Mutating a minibinder against dTDP-4-dehydrorhamnose 3,5-epimerase

A tryptophan on a beta strand was the most distinctive residue of this site, offering a binder both a broad aromatic surface and a backbone to pair with. It belongs to dTDP-4-dehydrorhamnose 3,5-epimerase from Alphaproteobacteria, here the target of a 73-residue minibinder. All structures, and every verdict on whether a mutation helped, hurt or left binding alone, came from computation rather than measurement.

Target sequence: MRIESLSIPGLFLVHPDRHQDARGFFARTYCRETFLRHGLADCSLQCSVSHNVSRGTLRGMHFQSSPHTEAKLVRCSRGRAFDVAVDVRPDSTTFGRWFGIEISVENGVAIYIPRGFAHGFVALEDETDLFYQMAEPFVPAAAAGFRWDDPDVGIEWPTSPAVISERDASLPLLRNLQHV

Starting binder: LLLSDDEEMEIEEDEDNPNLLIIVIRNLRTGRAYRIYINLLGPGDGKTEEEIREERRRYREEAEERRERRRRR

Co-folded model of the target and the binder:
Amino acid sequence: MRIESLSIPGLFLVHPDRHQDARGFFARTYCRETFLRHGLADCSLQCSVSHNVSRGTLRGMHFQSSPHTEAKLVRCSRGRAFDVAVDVRPDSTTFGRWFGIEISVENGVAIYIPRGFAHGFVALEDETDLFYQMAEPFVPAAAAGFRWDDPDVGIEWPTSPAVISERDASLPLLRNLQHV
Amino acid sequence: LLLSDDEEMEIEEDEDNPNLLIIVIRNLRTGRAYRIYINLLGPGDGKTEEEIREERRRYREEAEERRERRRRR
């Protein structure tokens, strides 16, 4: 796997090294030693799948508040999604900047999202799965977020969302969050 | 950007959003592509139009440098 730093400090792409033959390929998707050597968190604490039935399903923008901030590794294990990370570190010179990427089973690219970032996505195909590897346990009391359409962040979604939970549609604007 | 030897990058302009940089990554072996979206200006960011233009220019230069290295092979 190849780990690439991005322009927003702390964001990385993880590119697959595919060993191909006539049957298909083999590619390592996670290596704890490689992550630690690059200064990345150990993303082996909890792993989960998000299954999205419909194209246009949007989830986000989510994070865990201090002191339970979380790093995560996100890939698409079925279908295709537009995946977004937003810097919400209070003192960051890049506060409120976002990075978006199309992730798919085909490109095999994953995004490493450090502590102090929010995450969201929109499914670009029916039956899209995102696979999460977390460096921190889920803490319900620390669950927080802001609107997917926050005007200050200004995420450029490639499609209008067709399905959003009531919870995500009710999230506050980023400017109205008191603690990140 | 760390692209594989089979991958090329190209800059796509969004005429309606000058602060958005779209990088198209194409696999030359399969012909398939995906997009990366970089927001060059965040809320409270003090960047000037010139600073944004300079950042765009650096990405364009990276794309051209990669094409040039490929032609040398």

In the starting model, the binder's third strand paired with the target, with backbone hydrogen bonds from binder Arg35, Tyr37 and Asn39 to target Glu102, Gly100 and Trp98, respectively. Binder Leu20, Tyr37 and Asn39 lay against that tryptophan, while the binder's N-terminus rested on target Glu4. Each new design was made from the working design, meaning the best so far, and compared with it.

The first design changed binder Asp16 to Arg, and predicted binding was essentially unchanged. Neither side chain made a lasting contact with the target from this loop, which probably explains why reversing the charge mattered so little. The mutation was set aside.

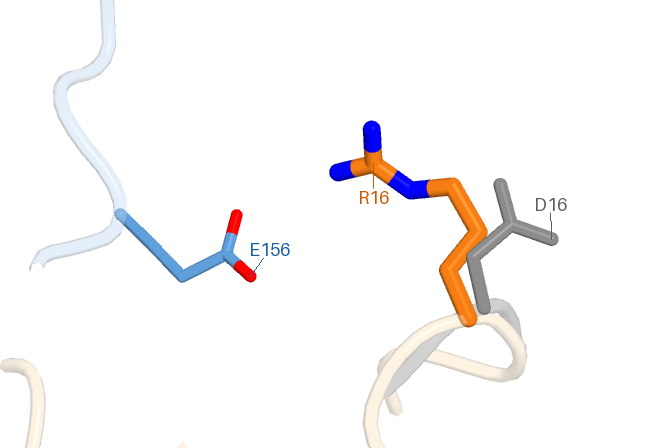
Binder Asp16 to Arg with target Glu156, showing the old side chain in gray, the new one in orange and the target residue in blue. Only one of the repeated predictions is pictured each time, with dashes for its possible hydrogen bonds; a bond that most other predictions lack is treated as absent in the text.

Binder Leu1 to Arg was predicted to impair binding. The leucine had leaned on target Glu4 and made a backbone hydrogen bond to it, whereas the arginine variant could not be placed reliably. A positive charge beside a glutamate looks attractive on paper, but the model offered no dependable evidence of a salt bridge.

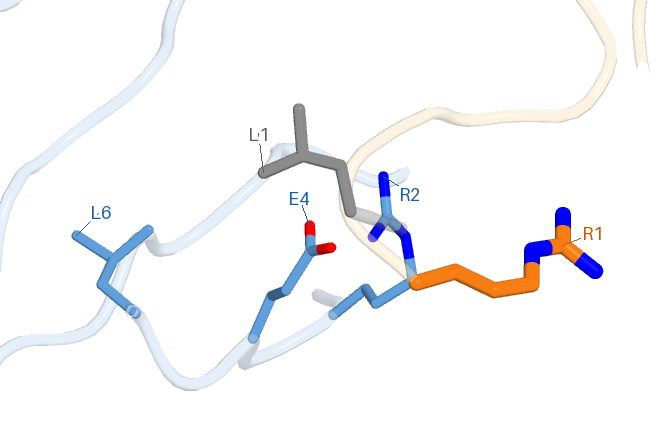
Binder Leu1 to Arg, with target Arg2, Glu4 and Leu6.

Changing Glu10 to Thr, in the binder's first strand, put the design far behind in the prediction. The glutamate had no stable contact with the target, and the variant's binding geometry was uncertain, so the contacts did not explain the loss.

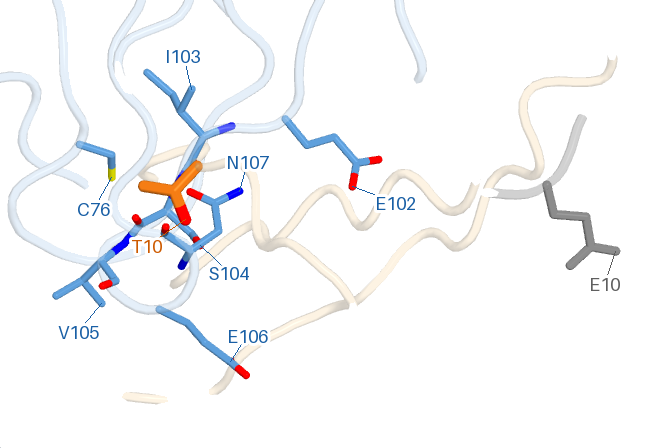
Binder Glu10 to Thr, overlaid on the earlier design's pose, with target Cys76 and Glu102 through Asn107.

Binder Arg29 to Ser left the expected affinity about where it was. This loop arginine had only grazed target Gln20, and the shorter serine made no persistent contact, so there was apparently little to lose. The starting sequence remained the working design.

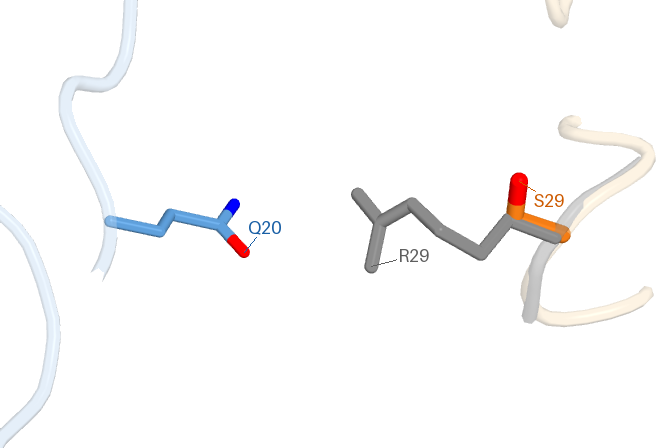
Binder Arg29 to Ser, with target Gln20.

The next design combined binder Leu1 to Met with Asp16 to Arg and was predicted to improve binding. Methionine lay against target Glu4 as leucine had, though without the backbone hydrogen bond in this model, and Arg16 still found no steady partner. Since Asp16 to Arg had been neutral alone, the flexible methionine was the likelier contributor, but it was not tested separately and the contacts showed no clear gain. Both mutations entered the working design.

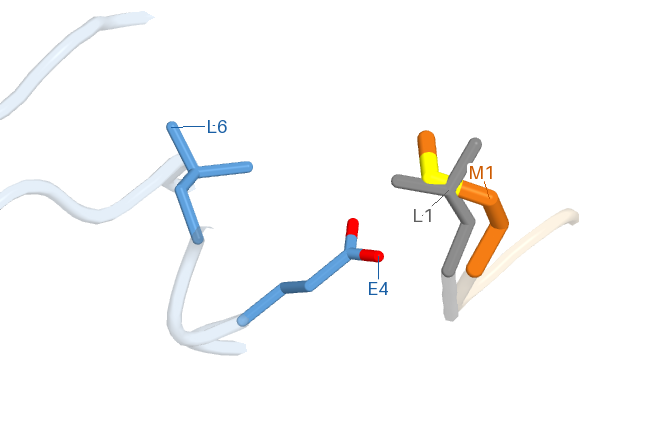
Binder Leu1 to Met, with target Glu4 and Leu6.

Binder Met1 to Ile together with Lys47 to Leu made binding much less likely, by the model. Met1 had touched target Glu4, and Lys47 had sat in a loop near the like-charged target Arg97. Removing that repulsion might have been expected to help, yet no trustworthy arrangement of the complex emerged. The loss could not be assigned to either mutation, and both were dropped.

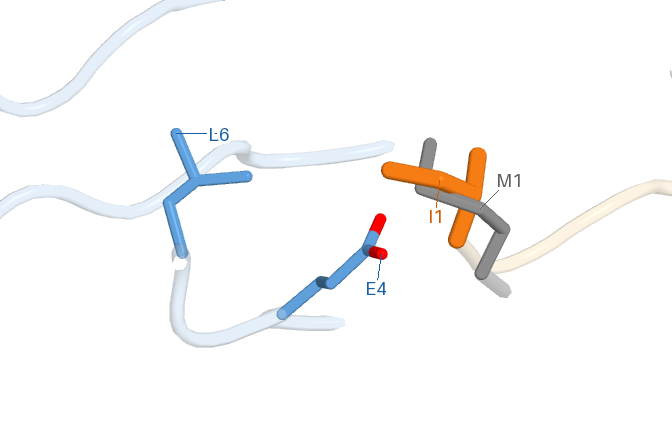
Binder Met1 to Ile, with target Glu4 and Leu6.

Pro43 to Leu, in the loop after the binder's third strand, was predicted to stabilize the complex. Proline had rested on target Gly96 and Asp152. Leucine kept those contacts, reached target Phe95 and formed a backbone-to-backbone hydrogen bond with it. Proline lacks an amide hydrogen and restricts the chain, so the replacement plausibly freed the backbone to bond while adding nonpolar surface. The salt bridge to target Arg97 also passed from binder Asp45 to Glu55. Leu43 was carried forward.

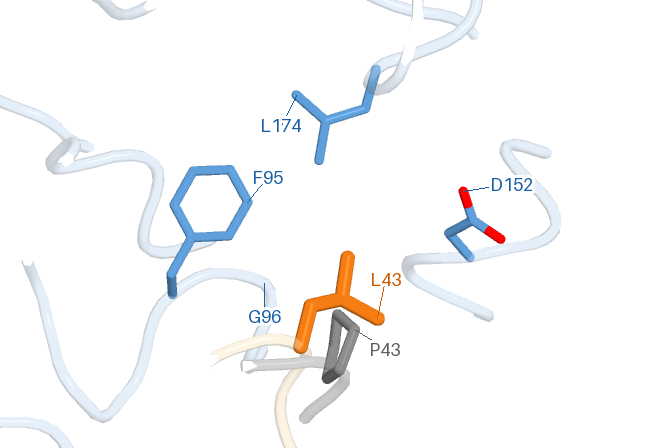
Binder Pro43 to Leu, with target Phe95, Gly96, Asp152 and Leu174.

Binder Met1 to Tyr with Leu2 to Ile came out level in the prediction. Tyrosine added a contact with target Leu6, and isoleucine preserved those with target Arg2, Glu4 and His15. Elsewhere, binder Asp14 no longer sat near the like-charged target Glu156, but binder Glu55 lost its salt bridge. These shifts may have cancelled or simply been minor. Neither mutation was kept.

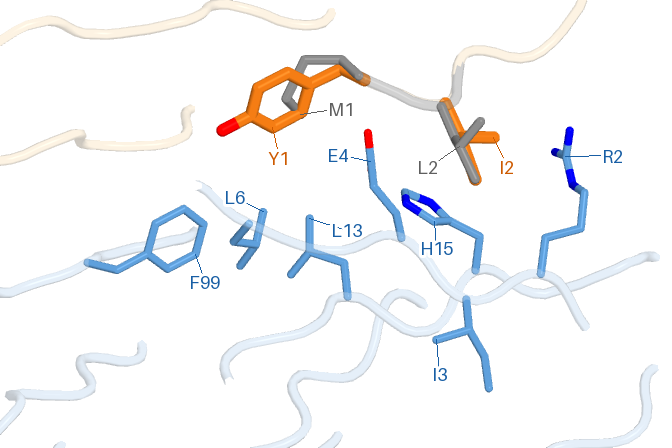
Binder Met1 to Tyr and Leu2 to Ile, with target residues including Arg2, Glu4, Leu6 and His15.

Binder Leu43 to His was expected to reduce affinity sharply. Histidine touched only target Asp152, giving up the contacts with Phe95 and Gly96 and the backbone hydrogen bond. It has an amide hydrogen just as leucine does, so merely avoiding proline was evidently not enough. An aliphatic side chain probably helped seat the loop, and Leu43 stayed.

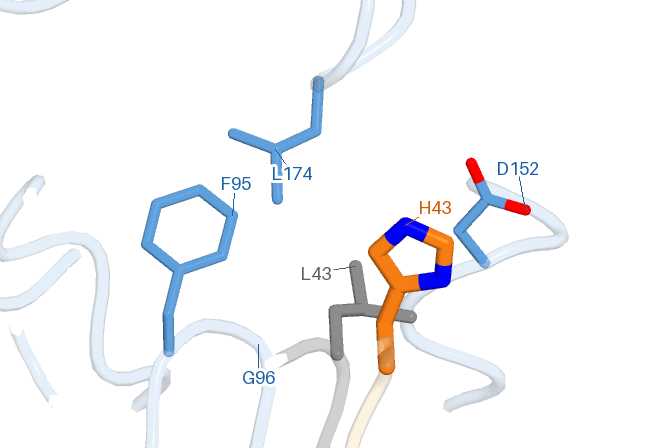
Binder Leu43 to His, with target Phe95, Gly96, Asp152 and Leu174.

With binder Leu2 changed to Tyr, predicted binding held steady. Tyrosine gained a hydrogen bond to target Arg2 and kept the backbone bond to Glu4, but neither it nor binder Met1 nestled against Glu4 any longer. It looked like an even trade, and the working design kept its leucine.

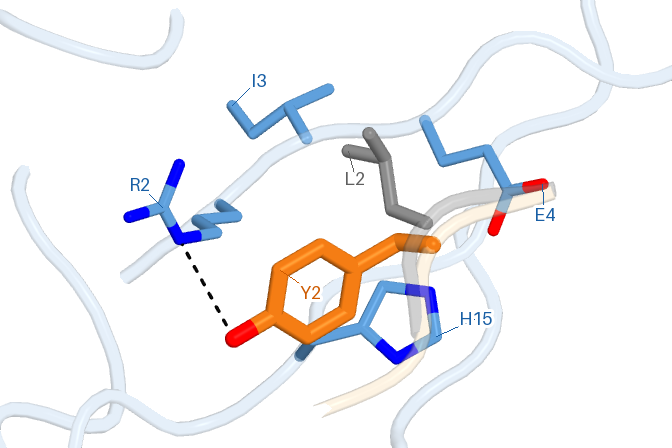
Binder Leu2 to Tyr, with target Arg2, Ile3, Glu4 and His15.

Arg32 to His, on the binder's third strand, made no appreciable difference to modelled affinity. Arginine had formed a salt bridge with target Glu106, and histidine stayed against that residue with a hydrogen bond instead. A polar partner therefore seemed sufficient, even without a full charge. Arg32 was retained.

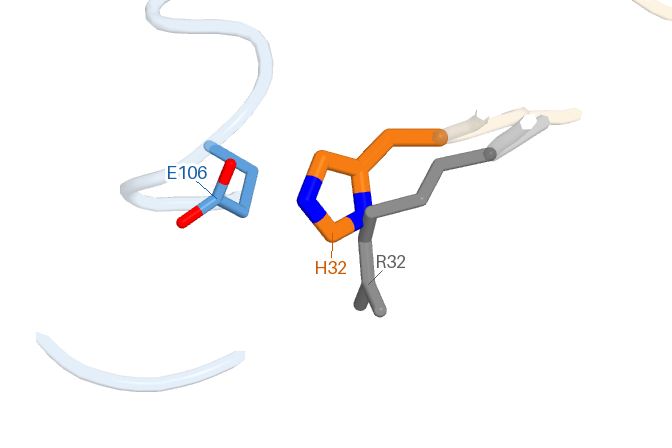
Binder Arg32 to His, with target Glu106.

Binder Leu40 to Arg was predicted to destabilize the complex severely. The loop leucine had only brushed target Arg97. Arginine gained a hydrogen bond to target Ser7 but brought its positive charge close to Arg97. Binder Glu55 also lost its salt bridge to Arg97, and binder Arg35 its packing against target Glu102. Charge repulsion was a plausible cause, and the mutation was discarded.

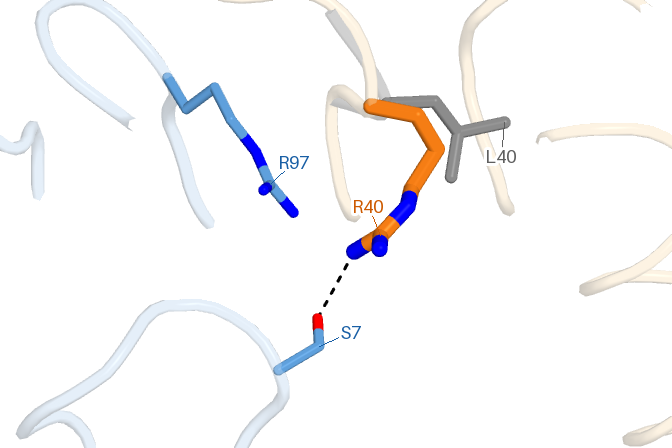
Binder Leu40 to Arg, with target Ser7 and Arg97.

One position along the binder, Leu41 to Lys came out ahead in the prediction and joined the working design. Both side chains made only glancing contact with target Arg97, and binder Met1 ceased to rest on target Glu4, so the contacts did not account for the gain. Lysine may simply have suited a solvent-facing loop position better.

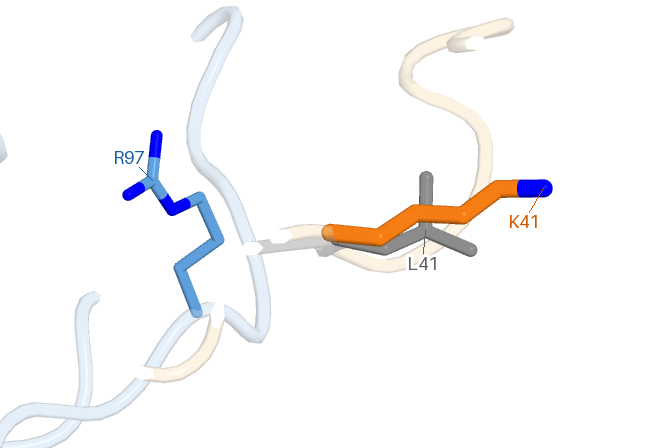
Binder Leu41 to Lys, with target Arg97.

Arg57 to Glu, in the binder's helix, was expected neither to enhance nor to reduce affinity. Neither residue engaged the target consistently, which fit the neutral result, and the mutation was not adopted.

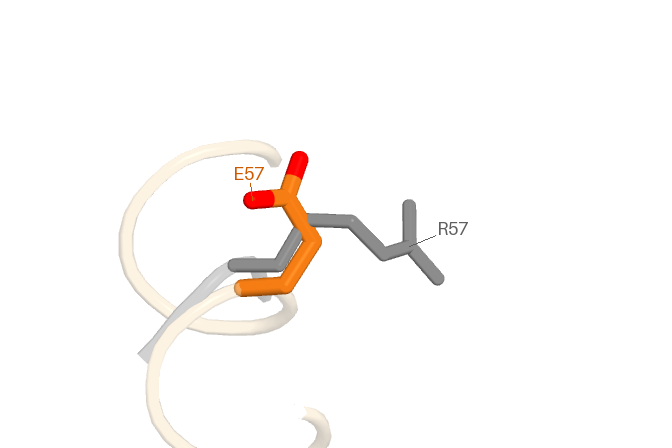
Binder Arg57 to Glu, with no target residue near enough to be drawn.

Binder Leu2 to Met was about as likely to bind as the working design, by the model. Leucine touched only target Glu4 in this background, while methionine also reached Arg2, Ile3 and His15. The wider footprint brought no predicted benefit, so Leu2 remained.

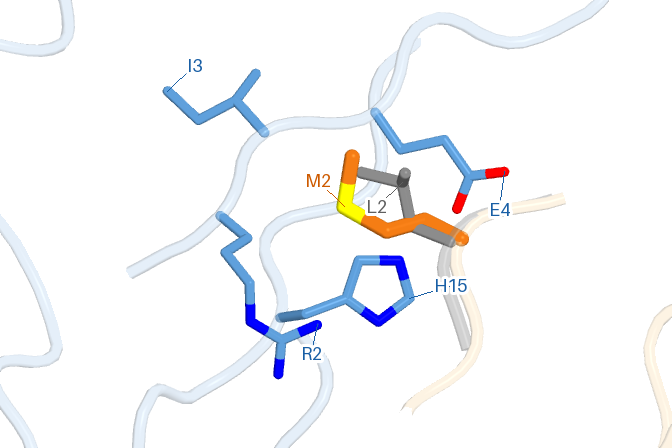
Binder Leu2 to Met, with target Arg2, Ile3, Glu4 and His15.

The best design overall carried Leu1 to Met, Asp16 to Arg, Leu41 to Lys and Pro43 to Leu. It came out far ahead of the start in the prediction, and its interface was modelled with confidence.

Final binder: MLLSDDEEMEIEEDERNPNLLIIVIRNLRTGRAYRIYINLKGLGDGKTEEEIREERRRYREEAEERRERRRRR

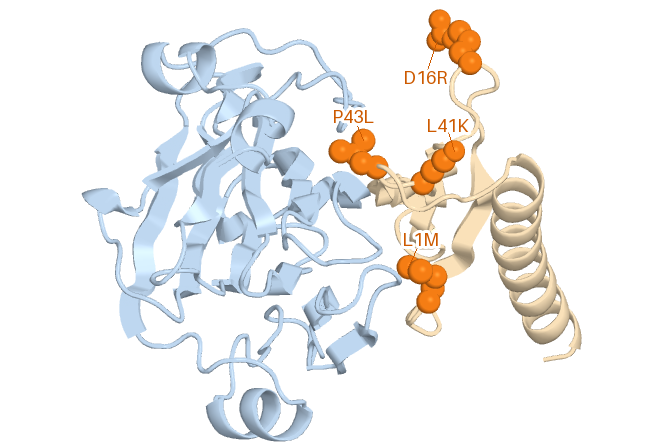
The whole final complex, with the target in pale blue, the binder in pale orange and the side chains that differ from the start as orange spheres.

For this target, the predictions favored a binder strand paired through its backbone with target Trp98, Gly100 and Glu102. Aromatic and aliphatic side chains at binder Tyr34, Ile36, Tyr37 and Ile38, helped by Leu20, covered target Phe82, Trp98, Phe99 and Ile101. Those binder positions were never mutated, so their importance was inferred from the structures alone. Beyond the strand, the predictions preferred leucine at binder position 43, against target Phe95, to proline and especially histidine. They also preferred lysine to leucine at 41, and accepted arginine or histidine at 32 as a hydrogen-bonding partner for target Glu106.

At the binder's N-terminus, position 2 tolerated several bulky, uncharged residues, and the best design had methionine at position 1. The changes to avoid, by the model, were arginine at 1, threonine at 10, the combination of Ile1 and Leu47, and arginine at 40, where its charge came close to target Arg97.